# A nanobody against ribosomal protein bS6m

The starting design is a nanobody (VHH) that lays its three binding loops across the strands and neighboring loops of mammalian small ribosomal subunit protein bS6m. All structures here are generated by computation, and the effects on binding are predicted from them rather than measured.

Target: MPRYELALILKAMQRPETAAALKRTIEALMDRGAIVRDLENLGEKALPYRMSAHNQQHNRGGYFLVDFYAPTTTVESVVEHLSRDIDVIRGNIVKHPLTQELKECEGIVPVPPEEKLYSTKKRRK

Starting binder: QVQLVESGGGLVQPGGSLRLSCVASGFTVSGSPSSSMGWFRQAPGKEREGLSRIRGGDSGATSYSDSVKGRFTISRDNAKNTVYLQMNSLKPEDTAVYYCARELRLPIIDYEKTYWGQGTQVTVSS

In silico complex, binder last:
Amino acid sequence: MPRYELALILKAMQRPETAAALKRTIEALMDRGAIVRDLENLGEKALPYRMSAHNQQHNRGGYFLVDFYAPTTTVESVVEHLSRDIDVIRGNIVKHPLTQELKECEGIVPVPPEEKLYSTKKRRK
Amino acid sequence: QVQLVESGGGLVQPGGSLRLSCVASGFTVSGSPSSSMGWFRQAPGKEREGLSRIRGGDSGATSYSDSVKGRFTISRDNAKNTVYLQMNSLKPEDTAVYYCARELRLPIIDYEKTYWGQGTQVTVSS
Repeated sequence: MPRYELALILKAMQRPETAAALKRTIEALMDRGAIVRDLENLGEKALPYRMSAHNQQHNRGGYFLVDFYAPTTTVESVVEHLSRDIDVIRGNIVKHPLTQELKECEGIVPVPPEEKLYSTKKRRK
Repeated sequence: QVQLVESGGGLVQPGGSLRLSCVASGFTVSGSPSSSMGWFRQAPGKEREGLSRIRGGDSGATSYSDSVKGRFTISRDNAKNTVYLQMNSLKPEDTAVYYCARELRLPIIDYEKTYWGQGTQVTVSS
């Protein structure tokens, strides 16, 4: 089965409601034959812009990552399920690159030198 | 809560070897291909320099800077959720504080974050 990553933004809610929303999402995946490998809580953050979902505007959201295996035909069904969940602001699924491709490709394109990647983190902002 | 704890630094003679360890908690090192573990170093008065990365997910693809390629090897032990940097043929110019980092980048939801360990000192001196 291919491997996917769900990037999920939930409404800023109290812990019980957040747990319930996560549970619904995980159950929706598993009911469709997915094998969930990991769930990571990235924390509650200010959204990059005010987002509307389900006739409400949101300034903050809880960010989560879900790592899972699933049949290829499952992804659209999960996205549809997430679009109907009133507590979900955004749900996006990305397919993991094939292991062979990653092993051979330098993966990391070049560069910018020194990049950036290595020399900084400051903000650029 | 993500935490990264480096260990294995110390004093070593030129030509010697050290193995640094970075124990991760709060996430799975091999979990997300949007996440990479990396080793960085900073010598006094210099900017922090990236040395090596190992990508998350099953691939574990690695990369190295030219300054350490061939001498340093990054690896991971998924069962211990730990990343290593094997440093061979050490030179005085390798003296620095070495940092473990997790780089998480999710452009599709406009999210990125880098997590840093506290650092471990490596000194290469006669």

Numbering runs sequentially along each chain, without an antibody scheme. In CDR1, binder T28 hydrogen-bonds to target D38, and binder S32 and S34 to target E5. In CDR2, binder D58 forms a salt bridge with target R3. CDR3 pairs its R102 with target E40 and spreads its L104, L106, I109 and Y111 over a largely hydrophobic surface that includes target A7, L42, Y63 and L65.

Each design is made from, and compared with, the best so far, called the reference.

## CDR2, its neighbors and the patch around target Y63

After S59I+Y111F, the binder is predicted to gain affinity over the starting design. Binder I59 rests against target T99 and Q100, where serine only grazed the loop, and F111 keeps the tyrosine's contacts with target L42, K45 and Y63. The pose shifts, bringing binder R55 and the backbones of G56 and G60 onto target Q100. Closer CDR2 engagement may explain the gain, although neither substitution is isolated. Both enter the reference.

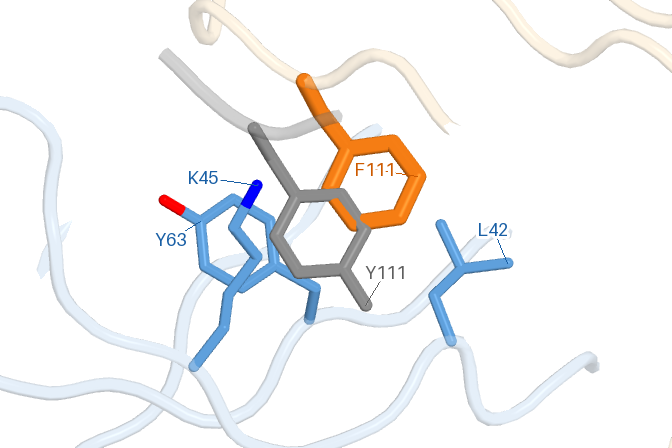
Y111F beside target L42, K45 and Y63, with the old side chain gray, the new one orange and target residues blue. These views use one predicted model apiece and draw its polar contacts as dashes; the description keeps to bonds found in a majority of the models.

The G60N+F111M design may well bind less tightly than the reference, according to the prediction. Binder N60 has no stable partner, and the backbone hydrogen bonds from binder positions 56, 60 and 61 to target Q100 disappear. Binder M111 retains target L42 and Y63 but loses K45. Either substitution could be responsible, and neither is kept.

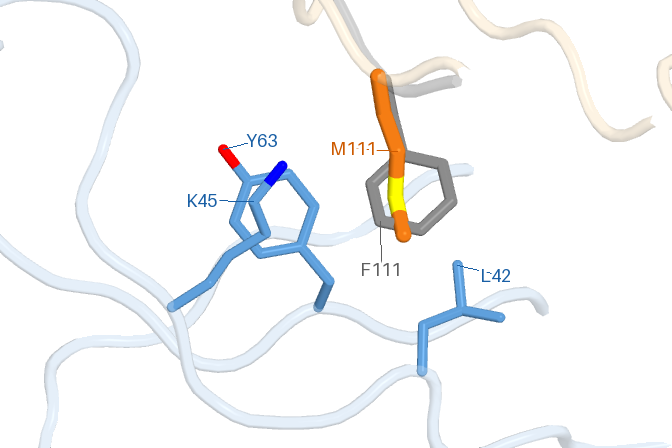
F111M beside target L42, K45 and Y63.

Against this target, T28E+R53N is computed to be strongly unfavorable. In the reference, binder T28 hydrogen-bonds to target D38, and binder R53 to the backbone of target C105. Glutamate could repel the aspartate, and asparagine may be too short to replace arginine, but the design yields no reliable pose in which to check either idea.

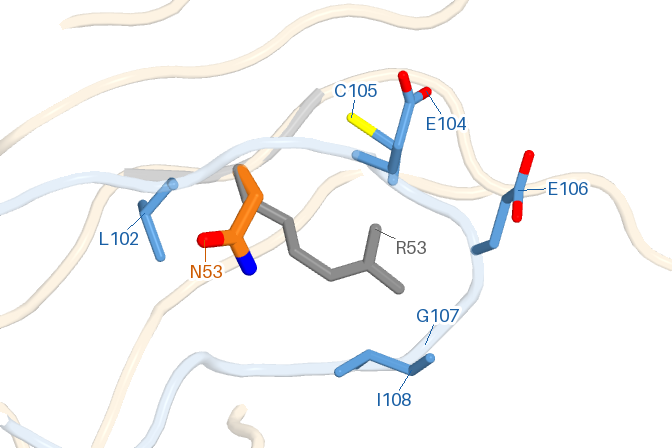
R53N laid onto the earlier design's pose, near target E104, C105 and E106.

The predicted binding call for F111I is a large loss. The binder cannot be placed with confidence, so its new contacts are unknown. A compact, branched side chain plausibly cannot cover target L42, K45 and Y63 as a flat ring does.

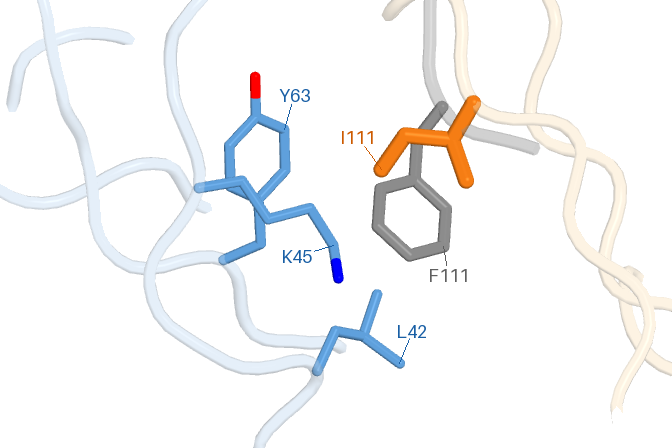
F111I with target L42, K45 and Y63.

If G57K+I59L is made, the binder is expected to bind far worse. Binder G57 lies at the edge of target R3, where lysine would add bulk and a like charge, while leucine reshapes the side chain that meets target T99 and Q100. No dependable pose emerges, and the two effects cannot be separated.

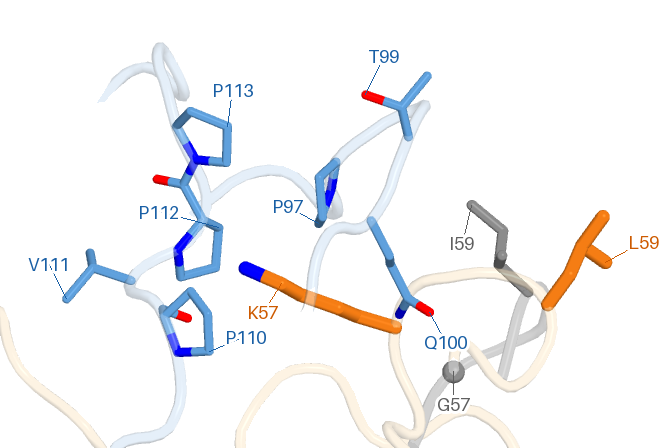
G57K+I59L laid onto the earlier design's pose, with target residues including P97, T99 and Q100.

## The charged strand surface and the adjoining patch

After S32I, predicted affinity is about level with the reference. The binder gives up a hydrogen bond to target E5 and instead lies against target E5, L65, D67 and H96. Added packing appears to offset the lost polar contact, and the reference keeps serine.

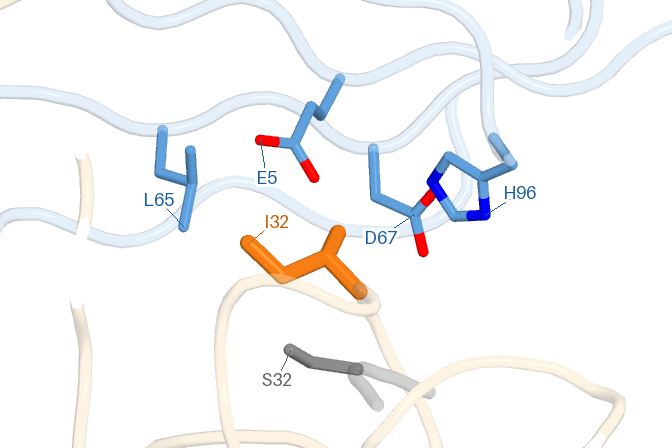
S32I among target E5, L65, D67 and H96.

Taken alone, D58G is modelled to bind about as tightly as the reference. Binder D58 forms salt bridges with target R3 and R37, whereas glycine only brushes R3. Such ion pairs may barely repay the cost of taking their charges out of water. The aspartate stays.

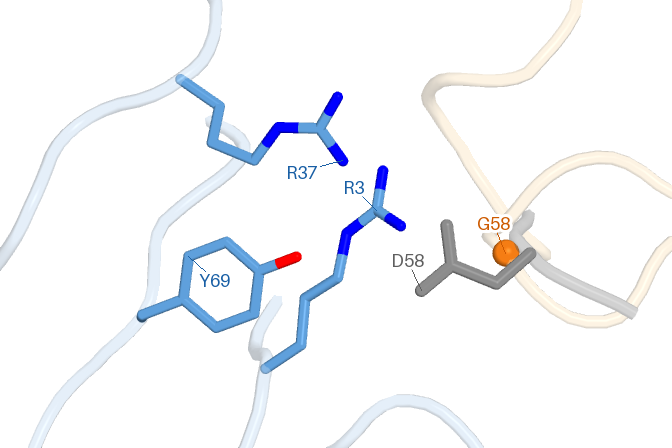
D58G near target R3, R37 and Y69.

For F111L, the predicted effect is strongly unfavorable. No trustworthy pose replaces the ring's fit against target L42, K45 and Y63. Leucine branches differently from isoleucine yet fares similarly, which suggests that hydrophobicity alone is insufficient here.

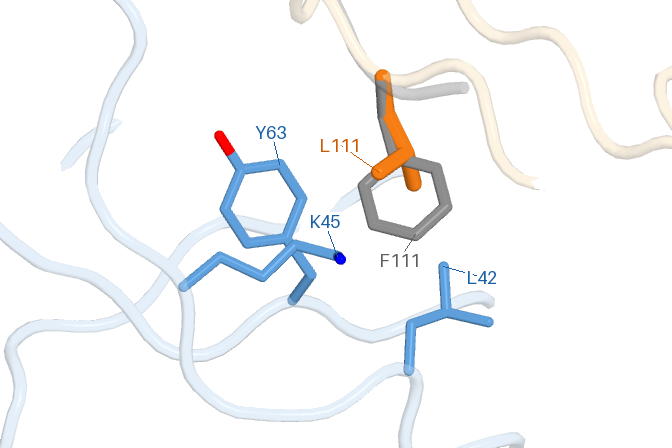
F111L beside target L42, K45 and Y63.

The computed binding call for S32R is essentially no change. Arginine replaces the hydrogen bond to target E5 with salt bridges to E5 and D38, and also reaches target L65. Meanwhile binder T28 loses its bond to target D38, and binder R55 and G56 let go of target Q100. The gains and losses seem to cancel, and the substitution is not adopted.

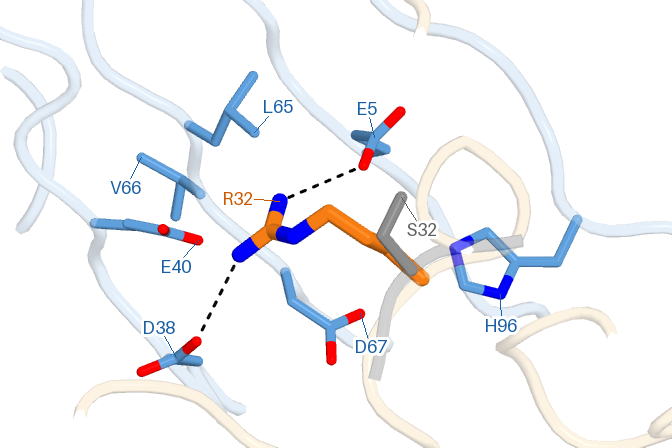
S32R with target residues including E5, D38 and L65.

If F111M is made by itself, the binder is predicted to bind far worse. It has no reliable pose, consistent with a flexible chain being a poor substitute for a ring against target L42, K45 and Y63. The loss is milder when G60N accompanies it, a difference the contacts do not explain.

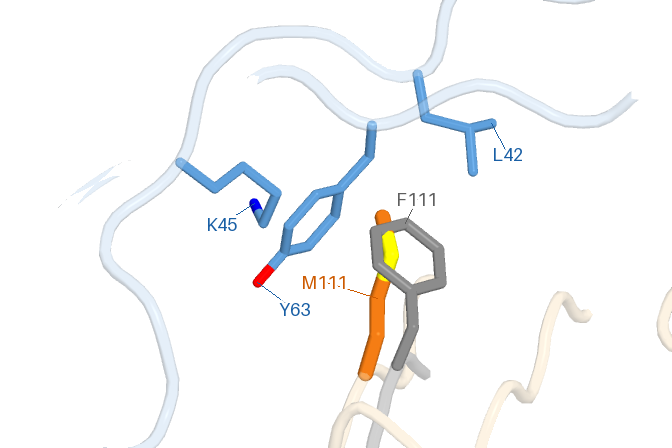
F111M near target L42, K45 and Y63.

## The loop around target Q100

After R55G, the binder is expected to show a gain in affinity over the reference. Arginine leans on target Q100, while glycine scarcely reaches target Q100 and L102. Elsewhere, binder L104 gains contact with target L65, and a backbone hydrogen bond to target R3 passes from binder G31 to S30. Removing a bulky side chain may let the loops settle more comfortably. R55G joins the reference.

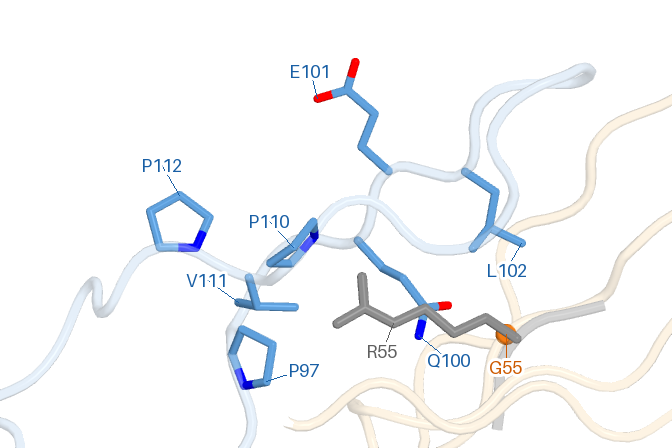
R55G with target residues including P97, Q100 and L102.

Taken alone, G56Y is predicted to bind far less tightly than the reference. Tyrosine finds target H96 and P97, but glycine's backbone bond to target Q100 is lost. The pose shifts, breaking the links from binder S30 and D58 to target R3 and from binder I59 to target L98. The ring probably needs more room than the existing arrangement allows.

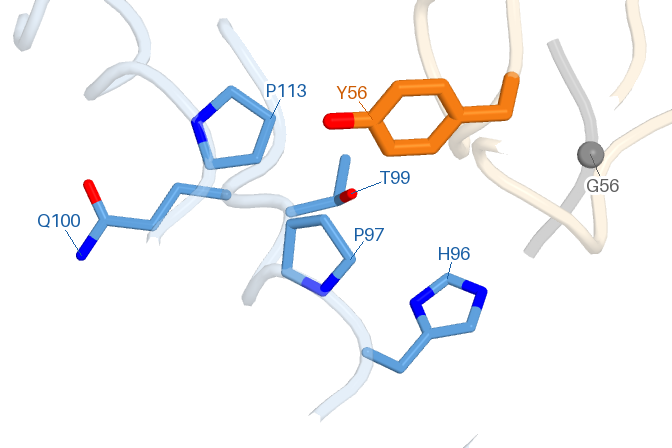
G56Y near target H96, P97, T99 and Q100.

## The edge of CDR1 and the contact with target N92

The modelled effect of F27M is strongly unfavorable. Binder F27 only skims target E40, so direct contacts do not account for the result, and the design has no credible pose. Phenylalanine at this position often supports the CDR1 fold, a role methionine may fill poorly.

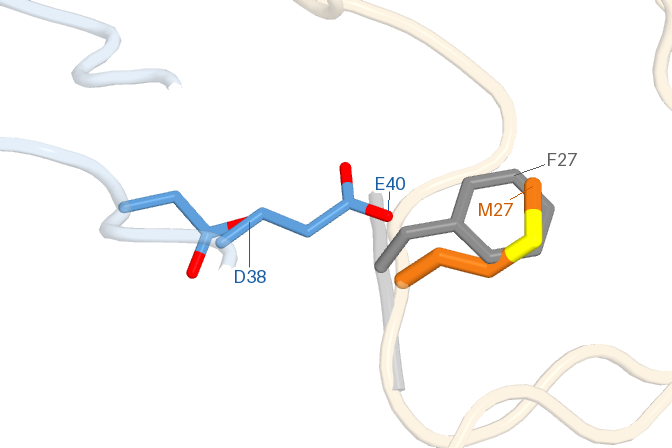
F27M laid onto the earlier design's pose, near target D38 and E40.

The predicted binding call for binder I108G is a gain. Isoleucine's packing against target N92 and L117 gives way to hydrogen bonds from the backbones of binder G108 and P107 to target N92. Glycine's small size and conformational freedom likely let the main chain approach the asparagine. The substitution is carried forward.

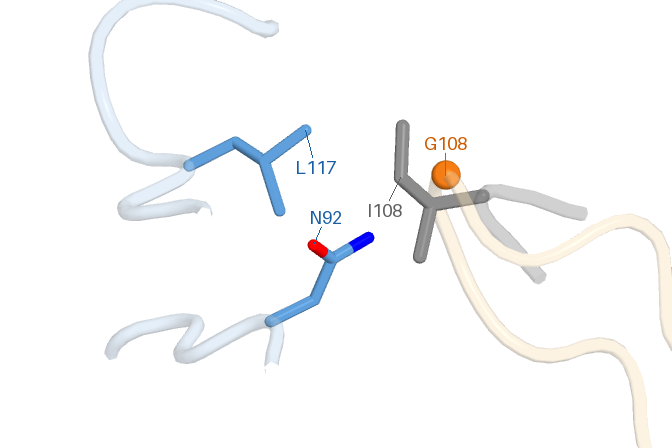
Binder I108G beside target N92 and L117.

If S30Q is made, the binder is expected to bind about equally well. Glutamine makes only glancing contact with target R3, but the backbone bond lost at binder position 30 reappears at G31, which may compensate. Other changes, including loss of the bond from binder P107 to target N92, have little net effect. The reference retains S30.

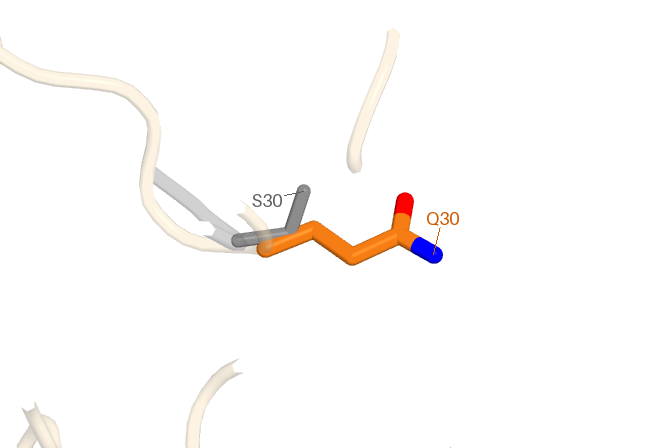
S30Q, with no target residue close enough to be drawn.

After P107E, computed affinity remains near that of the reference. Proline bonds through its backbone to target N92 and touches target V111, whereas glutamate holds no lasting contact. New contacts from binder framework residues F40, E47 and R48 to the stretch at target I108 and V109 may make up the difference. Proline stays.

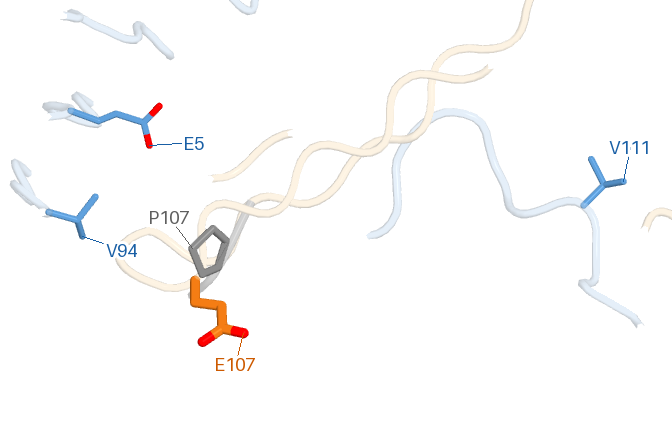
P107E with target E5, V94 and V111.

Taken alone, F27N is modelled to bind far less tightly than the reference. Asparagine, like phenylalanine, hardly meets target E40, yet the pose shifts. Binder T28 and P107 lose their bonds to target D38 and N92, respectively, and binder R53 loses its packing against target C105. Together with F27M, this suggests that the ring helps position the binder indirectly.

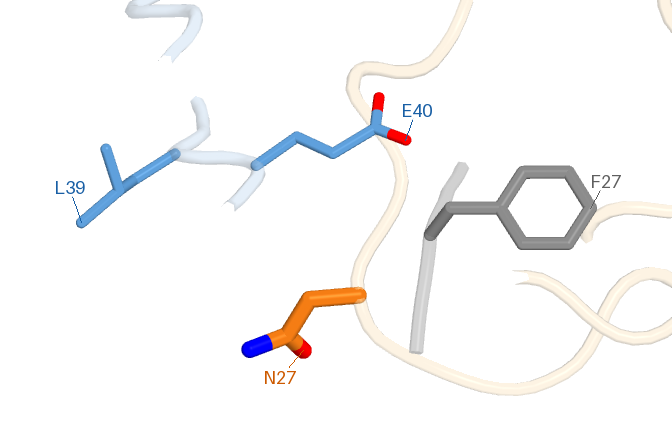
F27N near target L39 and E40.

## CDR2 and CDR3 together

Against this target, I59S+G108I is predicted to be unfavorable. Both substitutions restore starting residues. Binder S59 only grazes target L98, T99 and Q100, which isoleucine covers, and binder G60 and A61 lose their backbone bonds to target Q100. Binder I108 regains its packing, but the backbone bonds to target N92 vanish. The earlier gain from I108G implicates position 108, while the share due to position 59 remains uncertain. The reference is unchanged.

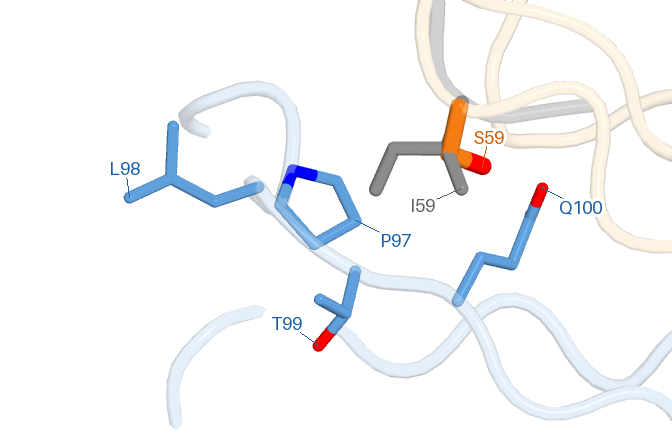
I59S beside target P97, L98, T99 and Q100.

## The assembled interface

The best design overall is R55G+S59I+I108G+Y111F. It is predicted to bind far better than the starting design, with moderate confidence in the modelled interface.

Final binder: QVQLVESGGGLVQPGGSLRLSCVASGFTVSGSPSSSMGWFRQAPGKEREGLSRIGGGDIGATSYSDSVKGRFTISRDNAKNTVYLQMNSLKPEDTAVYYCARELRLPGIDFEKTYWGQGTQVTVSS

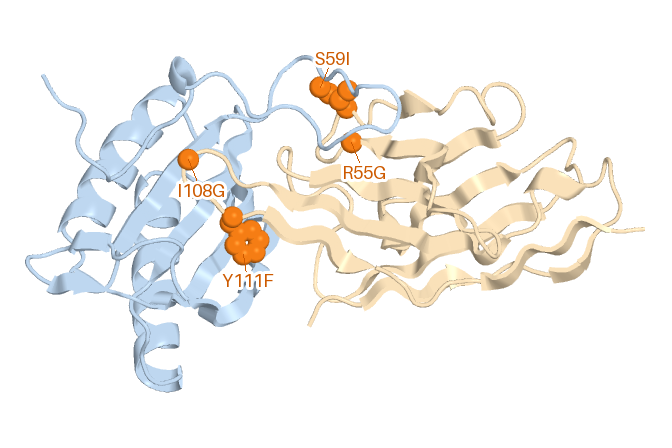
The whole final complex, with the target pale blue, the binder pale orange and the side chains that differ from the start as orange spheres.

On the target's strands, the predictions favor an aromatic ring at binder position 111, against target L42, K45 and Y63. Hydrophobic binder L104, L106 and I109 and the salt bridge from binder R102 accompany it, though none is tested by substitution. Near target Q100 and N92, the predictions favor close backbone approach, with glycine at binder positions 55, 56 and 108. Isoleucine at 59 and glycine at 60 fit this arrangement, but their support comes only from paired substitutions.

Binder positions 30, 32, 58 and 107 tolerate the changes tried, and extra salt bridges at 32 bring no predicted advantage. The predictions argue against aliphatic side chains at 111, a bulky ring at 56, and methionine or asparagine in place of F27, despite its slight contact with the target. They also favor leaving binder T28, R53 and G57 as they are, although the individual contributions of those residues remain unresolved.